The target is an RNA-guided endonuclease of the InsQ/TnpB family from Actinomycetes. The site is a mostly helical surface where exposed hydrophobic side chains lie among charged ones, many of them arginines and lysines.

Target sequence: MGGEVVRYNYRLRPGRLAERALLDEWHRCRFLWNEAVHQQKSGAKPTFGKLSALLTAARRDSPWLRAGSQVAQQQTLRTYARALDDSFRITGRGRPRCKARKKALPTLEYTRRGFTLREGRLVLAKGVSVPVVWSRELPSEPSSVRITRDPLGHWYASFVVTRDAEPVPAAPRVRRSVSTGA

The starting minibinder, 68 residues long, met this surface with two helices: EEESEEEEEEKIAFLANIAYQMYQDALEAEEEDDDEEDEEEEEYFLKQMLEILKNNPKVLEAFLKKVQ

The predicted pose of the binder on its target:
Amino acid sequence: MGGEVVRYNYRLRPGRLAERALLDEWHRCRFLWNEAVHQQKSGAKPTFGKLSALLTAARRDSPWLRAGSQVAQQQTLRTYARALDDSFRITGRGRPRCKARKKALPTLEYTRRGFTLREGRLVLAKGVSVPVVWSRELPSEPSSVRITRDPLGHWYASFVVTRDAEPVPAAPRVRRSVSTGA
Amino acid sequence: EEESEEEEEEKIAFLANIAYQMYQDALEAEEEDDDEEDEEEEEYFLKQMLEILKNNPKVLEAFLKKVQ
């Protein structure tokens, strides 16, 4: 069945405890990203496989890391590895740089195993549950979610979903001066 | 016997570097000291740094070498 992959964005309304948990996970991910950058600067070329194995081992010894989502933490390292690879393959792409505590906007990514949608809420690891403002229905079950906080402090969830593509009209795709609301 | 010594050493360095980042963030927050939020972040990072260090003496040893 043909379909397109799109992102649907929704406002989140975390309470104080949920917001703290999201910020804590952002810092876990930020430090993991920065550690990968430090290895890179020491002359290593860390792969996702190597970083993922290190994360697994470190989580065994760190209650602080275990308090968060391994899914989100692994996704951070996967994103780092992709960015590093892109910097070697794409002319003009700089190498990944460290993320400072007050400069980078919080961003978290969860693949399917890291979240669920239940009773109108986005549920993450360790009981973190966040109300979602459902401004419209999701067309299908989401495969991943990106959580961000904007410069005004508002939180959003961007879900990746599949929906049916509409048939292409025979007419040109450029919008004309007046479509009578069609 | 155990996971390779190389893997163990890499894990120790990994955690020590994370604790060192917490240390550096706490120092930055203290120096900025612009508002109540910076003070809370200093306490947070120091608390998390100490938790990592208390849980593994080898990580503490590696951390101390970084701060000299």

All structures and outcomes here were computed rather than measured, with each change judged by how a model rated the predicted interface.

## Design 1: K11E, E32L, E39K

Binder Lys11 lay against target Ala57 and Ala58 and formed a salt bridge with Asp61. Binder Glu32 paired with target Arg101, while Glu39 had no steady partner.

Predicted affinity was higher, and this design became the incumbent. Glu11 stayed on target Ala57 and took over a salt bridge to Arg60 from binder Glu3. The new Leu32 leaned on target Lys102, and Lys39 remained free. Either new contact may have helped, but their effects could not be separated.

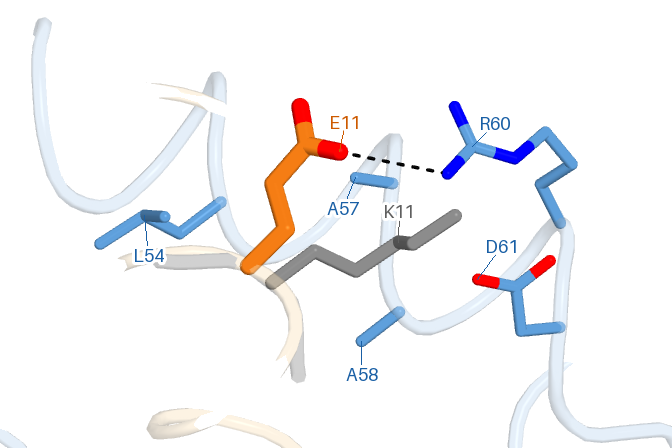
K11E near target Ala57, Arg60 and Asp61, with the old side chain gray, the new one orange and the target's residues blue. Here and below, any dashes link polar atoms that lie close in one sampled model; the text follows the consensus of the predictions, so the two can differ.

## Design 2: Q21W, D25Q, A29Y

In the first helix, Gln21 rested against target Phe31 and His38, hydrogen bonding to Asn34 and the Phe31 backbone. Binder Asp25 paired with target Arg30 and touched Phe31 and Arg101, which Ala29 only grazed.

The replacements were predicted to be very damaging. Trp21 contacted target Arg30, Phe31 and Trp64 without glutamine's hydrogen bonds, Gln25 reduced the salt bridge to a hydrogen bond, and Tyr29 bonded to Arg101. Binder Phe14 lost target Leu32 and Leu54, suggesting that the added bulk unseated the helix.

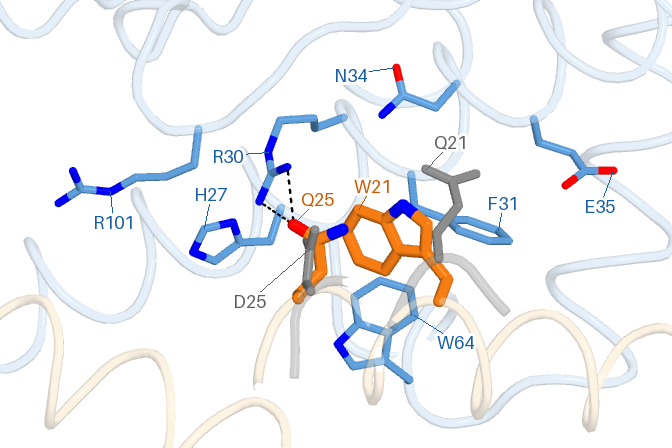
Q21W and D25Q with target Arg30, Phe31, Asn34 and Trp64.

## Design 3: I18L, M22A, D38N

Binder Ile18 and Met22 both covered target Phe31, with Met22 also reaching Trp64. In the second helix, Asp38 formed salt bridges to target Arg101 and Lys102.

Predicted affinity fell sharply. Leu18 still met Phe31, but Ala22 touched nothing consistently, and Asn38 kept just a hydrogen bond to Arg101. Both the exposed aromatic rings and the lost charge were plausible costs.

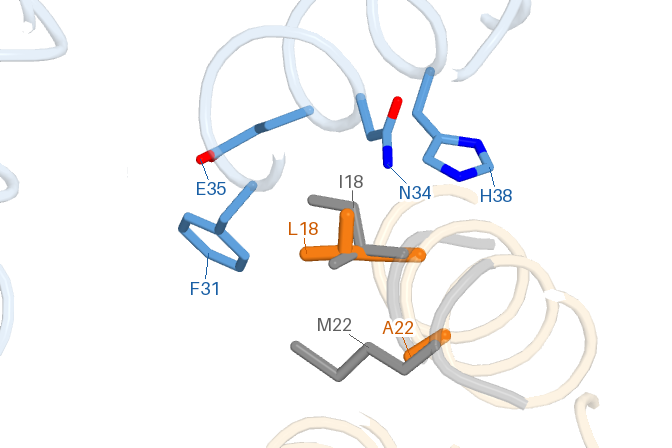
I18L and M22A near target Phe31 and Glu35, with the old binder laid onto the new pose.

## Design 4: E10A, Q21F, Q48H

Binder Glu10 paired with target Lys50, Gln21 hydrogen bonded around target Phe31 and Asn34, and Gln48 lay on target Trp64.

This set was predicted to be tolerated, though with no gain to displace the incumbent. Ala10 gave up the salt bridge, His48 kept Trp64, and Phe21 spread across target Phe31, Asn34 and Glu35. A flat ring of suitable size could apparently stand in for glutamine's hydrogen bonds.

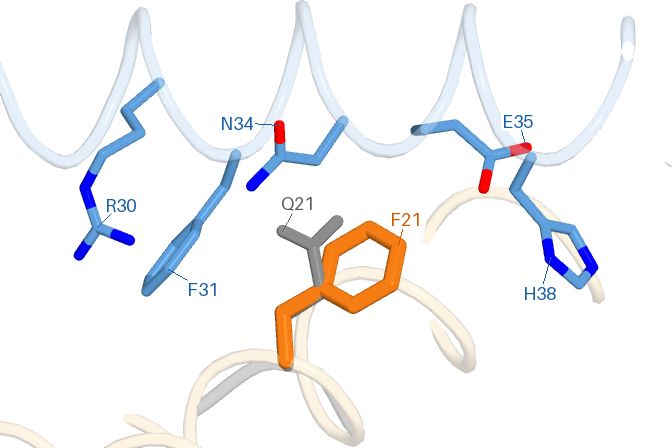
Q21F beside target Phe31, Asn34, Glu35 and His38.

## Design 5: N17S, Q21S, F45N

Binder Asn17 touched and hydrogen bonded to target Glu35, one turn from Gln21 and its bonds to the Phe31 backbone and Asn34. From the second helix, Phe45 met target His27 and Phe31.

The result was a much lower predicted affinity. Ser17 preserved its hydrogen bond, but Ser21 retained only contact with Phe31, and Asn45 scarcely reached that ring. Small polar side chains probably left it poorly covered.

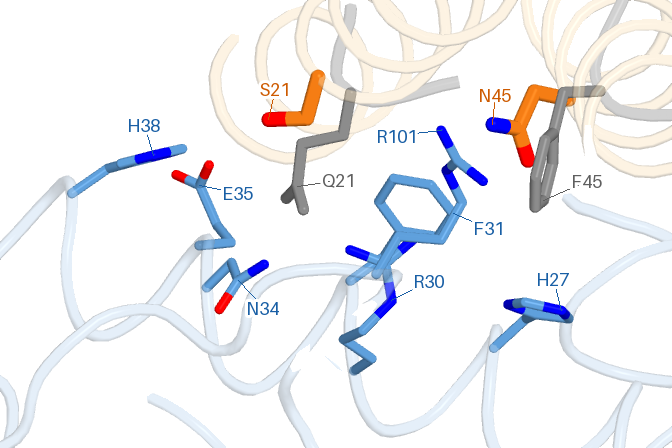
Q21S and F45N around target His27, Phe31 and Asn34.

## Design 6: E11L, E30A, I52L

Binder Glu11 sat against target Ala57 and paired with Arg60. Glu30 had no lasting target contact, and Ile52 just brushed target Ser62.

Predicted affinity was essentially unchanged, so the incumbent stayed. Leu11 covered target Ala57 and Ala58, while Ala30 and Leu52 contributed little contact. Nonpolar packing on the two alanines seemed a fair trade for the salt bridge.

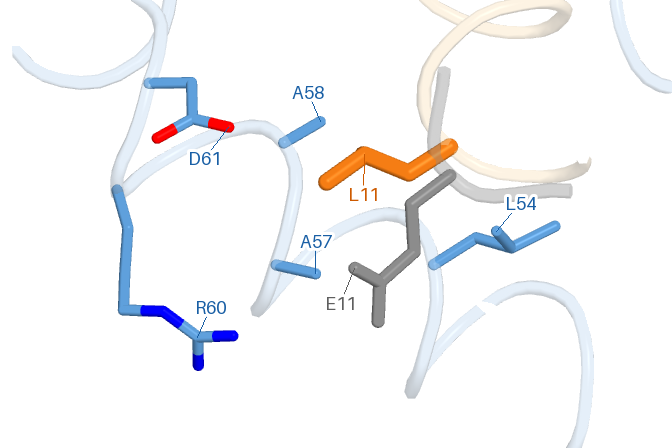
E11L with target Ala57, Ala58 and Arg60.

## Design 7: E10A, E11L, F14M

Binder Glu10 and Glu11 paired with target Lys50 and Arg60, respectively. Binder Phe14 nestled among target Leu32, Glu35, Leu54 and Ala58.

The replacements were predicted to be tolerated, and were not carried forward. Both salt bridges disappeared, Leu11 again covered the target alanines, and Met14 kept all of phenylalanine's partners except Leu32. This end of the interface appeared to depend more on hydrophobic filling than on charge.

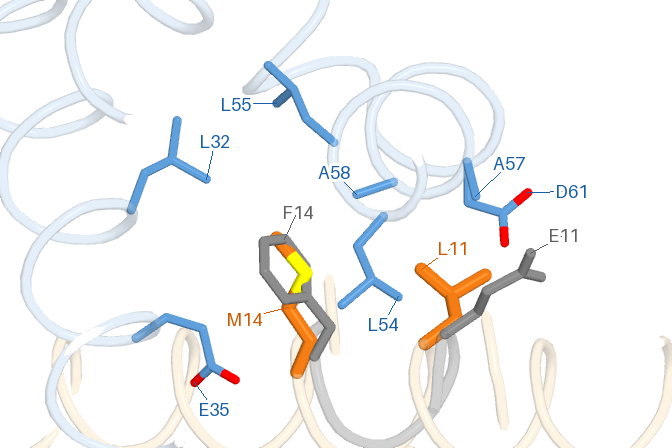
F14M and E11L near target Leu32, Leu54, Ala57 and Ala58.

## Design 8: Q21N, A29F, E41K

Binder Gln21 reached target Phe31, Asn34 and His38. Ala29 skimmed target Arg101, with which binder Glu41 formed a salt bridge.

Together these were predicted to be strongly damaging. Asn21, one methylene shorter, lost both hydrogen bonds. Phe29 settled against Arg101, but Lys41 hardly touched it, and binder Glu28 lost its salt bridge there too. Shorter reach and a positive charge beside arginine were both likely penalties.

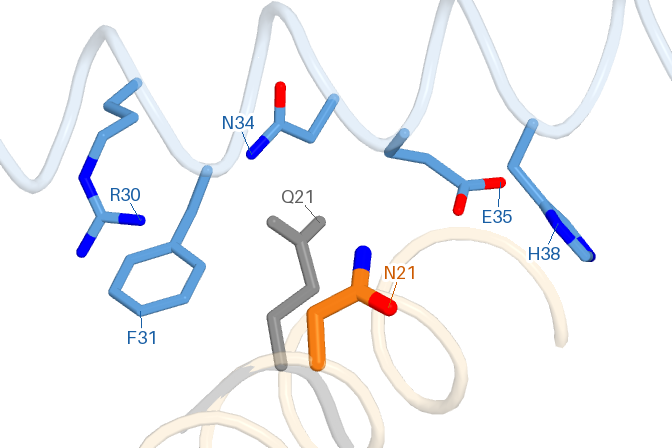
Q21N facing target Phe31, Asn34 and His38.

## Design 9: E10Q, F14D, A29N

Binder Glu10 paired with target Lys50, Phe14 filled the patch around target Leu32 and Leu54, and Ala29 sat at the fringe of Arg101.

Predicted affinity dropped steeply, and the binder could not be placed reliably enough to read its contacts. Since losing Glu10 had been tolerated before, suspicion fell on Asp14, which would put a charge among leucines and near target Glu35.

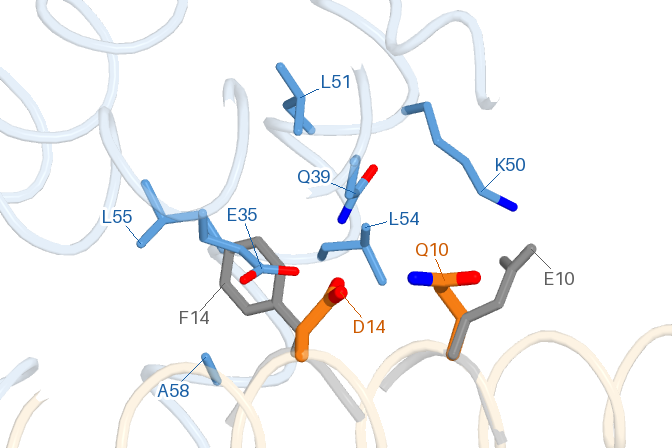
F14D and E10Q near target Glu35, Lys50 and Leu54, with the variant laid onto the earlier design's pose.

## Design 10: I12A, I18L, M22A

Binder Ile12 made no steady target contact, whereas Ile18 touched target Phe31 and Met22 spanned Phe31 and Trp64.

The combination was predicted to be severely damaging, and it yielded no trustworthy pose. I18L and M22A had now accompanied two large losses, this time with binder Asp38 intact. That pointed to the packing around target Phe31, although Ala12 might also have weakened the binder's fold.

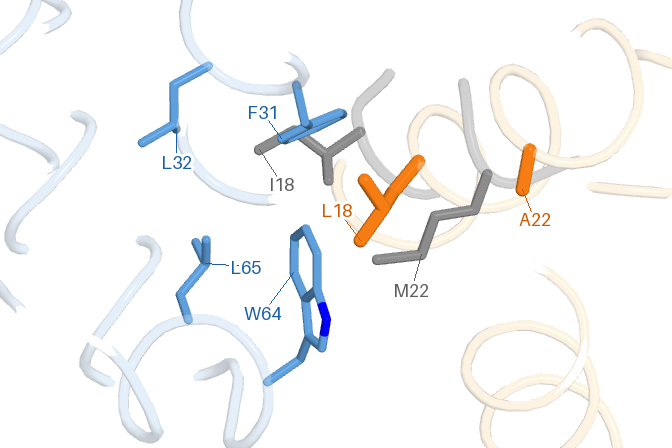
I18L and M22A with target Phe31, Leu32 and Trp64.

## Design 11: I18L, D25Y, L32F

Binder Ile18 rested on target Phe31, Asp25 paired with target Arg30, and the binder's Leu32 lay along target Lys102.

Predicted affinity was far below the incumbent's. Leu18 touched target Phe31 and Leu32. Tyr25 met Phe31 and hydrogen bonded to Arg101 but abandoned Arg30, while binder Phe32 left Lys102. Binder Glu28 also lost its pairing with Arg101, so aromatic bulk may have disrupted the charge network.

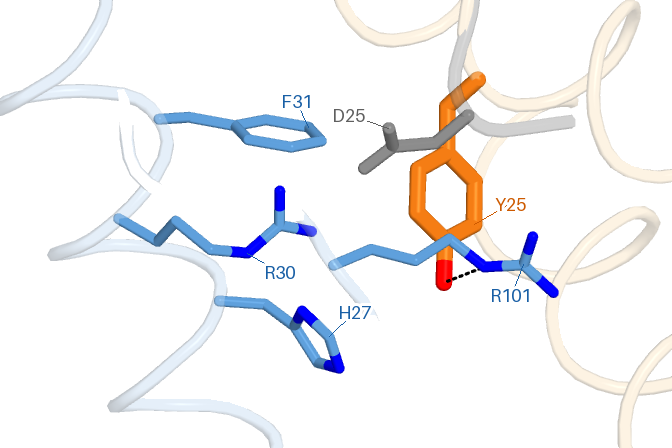
D25Y among target Arg30, Phe31 and Arg101.

## Design 12: L15V, Q21L, E41D

Binder Leu15 touched target Asp61, Gln21 hydrogen bonded to target Asn34 and the Phe31 backbone, and Glu41 paired with target Arg101.

Predicted affinity was lower. Val15 shifted to target Ala58, and Asp41 maintained the salt bridge. Leu21 touched the same residues as the tolerated phenylalanine, but binder Ile18 slipped off target Phe31, which may explain the difference.

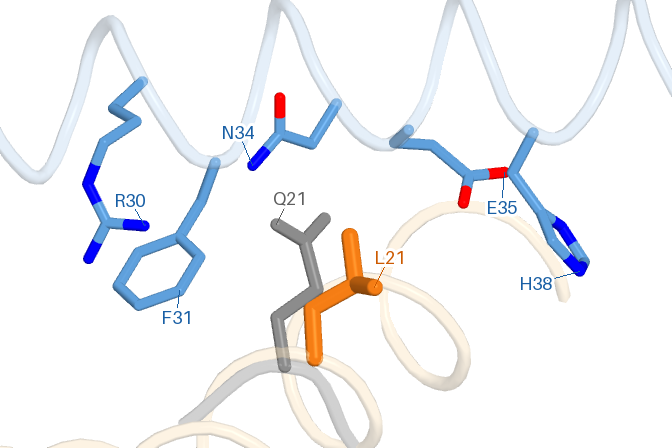
Q21L next to target Phe31, Asn34 and Glu35.

## Design 13: E41D, Y44V, Q48V

All three replacements lay in the second helix. Glu41 paired with target Arg101, Tyr44 hydrogen bonded to target Asp24 and Trp64, and Gln48 rested against Trp64.

They were predicted to be advantageous, giving a new incumbent. Both valines pressed against Trp64, and Asp41 bridged target Arg20 and Arg101. Binder Glu40 also gained Arg20, while Glu37 reached target Leu23. Compact hydrophobic groups may have let the helix settle closer, though no single replacement could take the credit.

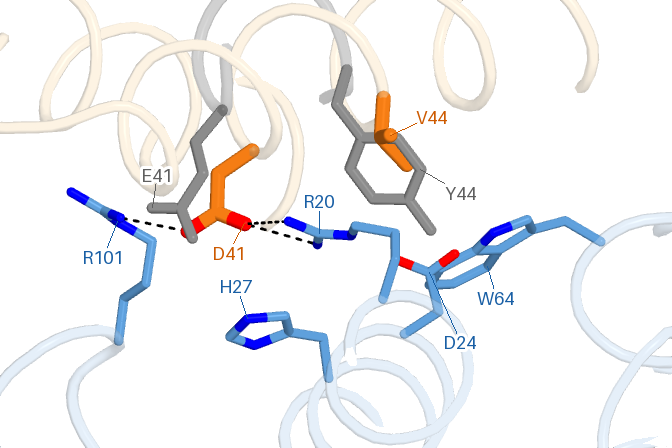
E41D and Y44V with target Arg20, Asp24, Trp64 and Arg101.

## Design 14: V44Y, E51D, I52L

Binder Val44 contacted target Trp64, Glu51 lay against target Pro63, and Ile52 grazed Ser62.

A large fall in predicted affinity followed. The restored Tyr44 only skimmed target Asp24, Arg28 and Trp64, Asp51 lost Pro63, and Leu52 stayed peripheral. With I52L tolerated earlier, the bulky tyrosine and the shortened acid were the likelier causes.

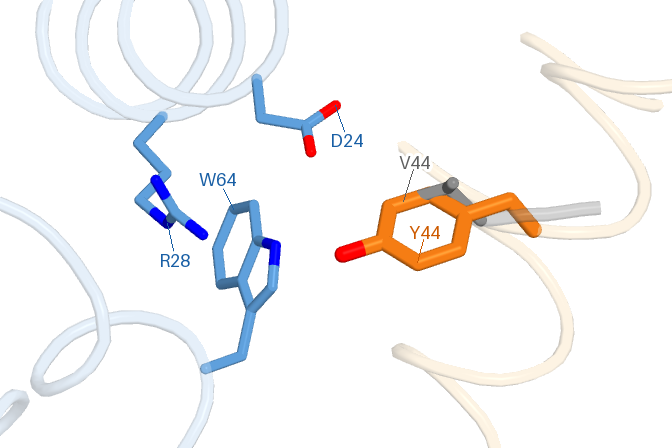
V44Y near target Asp24, Arg28 and Trp64.

## Design 15: E11M, L15S, F45T

Binder Glu11 touched target Ala57, and Leu15 touched Asp61. Binder Phe45 lay among target His27, Phe31 and Arg101.

The changes were predicted to be highly damaging. Met11 kept Ala57, but Ser15 and Thr45 made only glancing contacts. The whole binder shifted, pulling Phe14 off target Leu32 and bringing Asp25 close to the like-charged target Glu35. Shrinking two hydrophobic supports probably let it slide.

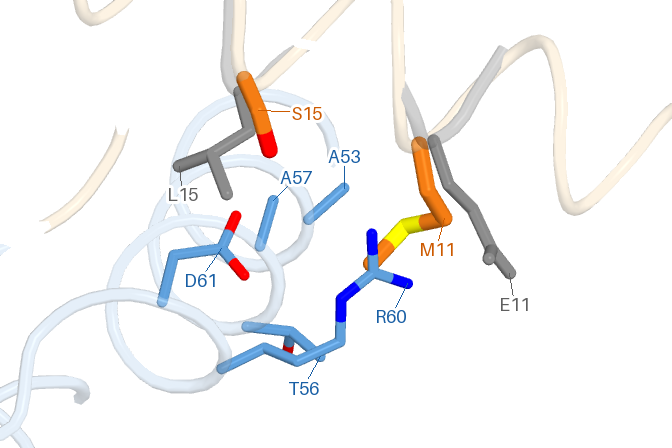
E11M and L15S near target Ala57, Arg60 and Asp61, with the old binder laid onto the new pose.

## Design 16: E37Y, D38W, F45Q

Binder Glu37 touched target Leu23 and paired with Arg149, while Asp38 paired with target Arg101 and Lys102. Phe45 contacted target His27, Phe31 and Arg101.

Predicted affinity came out much lower. Tyr37 met target Arg20, Leu23 and His27, Trp38 lay against His27, Arg101 and Lys102, and Gln45 retained only Phe31. The added ring contacts seemingly could not repay the lost salt bridges and phenylalanine.

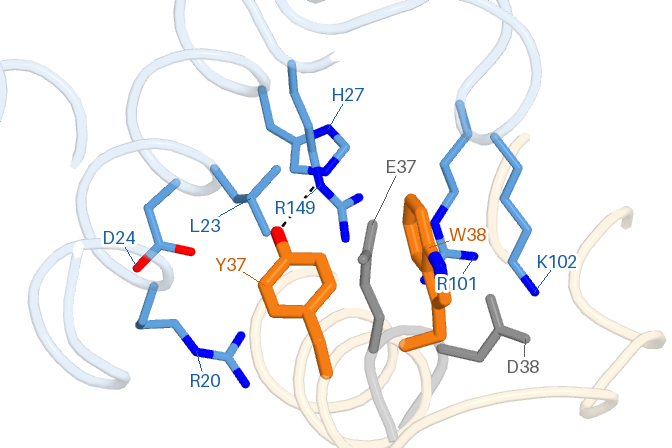
E37Y and D38W with target His27, Arg101, Lys102 and Arg149.

## Design 17: I18M, Q21S, I52V

Binder Ile18 and Gln21 both contacted target Phe31, with Gln21 also reaching Asn34 and His38. Ile52 lay at the edge of target Ser62.

These replacements were predicted to be very damaging. No dependable pose emerged, leaving no contacts to explain the loss. Earlier designs suggested that changing two of Phe31's partners mattered more than trimming position 52.

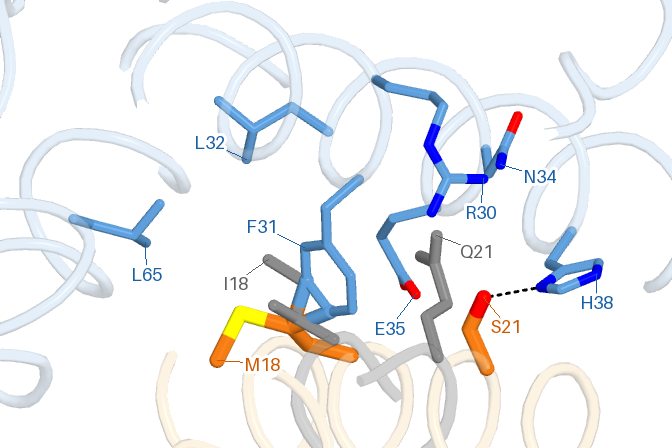
Q21S and I18M around target Phe31, Asn34 and His38.

## What the target wants

The best design was Design 13, carrying K11E, E32L, E39K, E41D, Y44V and Q48V: EEESEEEEEEEIAFLANIAYQMYQDALEAEELDDDEEDKEDEEVFLKVMLEILKNNPKVLEAFLKKVQ

Its interface was modelled confidently, and its predicted affinity was far higher than at the start.

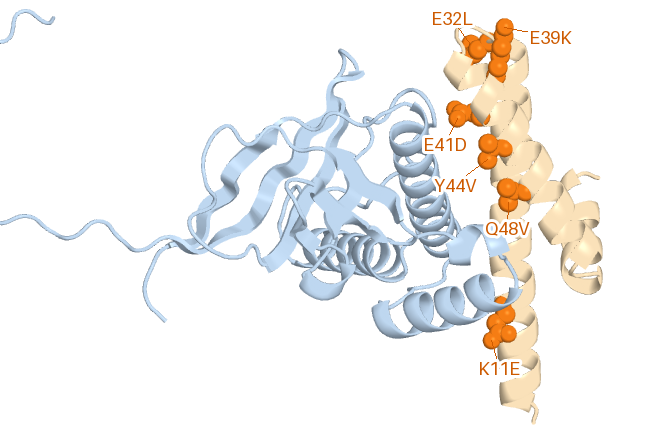
The final complex, with the target pale blue, the binder pale orange and side chains that differ from the start as orange spheres.

The predictions favored a hydrophobic center over target Phe31 and Trp64, built from binder Ile18, Met22 and Phe45, with compact valines at 44 and 48. Binder position 14 suited a large nonpolar residue, phenylalanine or methionine, against target Leu54 and Ala58. Position 21 suited glutamine's hydrogen bonds, with phenylalanine a tolerated alternative.

Around that center, they favored acids at binder positions 25, 28, 37, 38, 40 and 41, facing target Arg20, Arg30, Arg101, Lys102 and Arg149. The salt bridges from binder positions 10 and 11 appeared dispensable.

Because replacements always came in groups, the warnings were inferences too. The predictions argued against a charge at binder position 14, short side chains at 21 or 22, any of the tested alternatives to Ile18, polar residues at 45, and trading the acids that faced the target's basic rim for neutral, aromatic or positive side chains.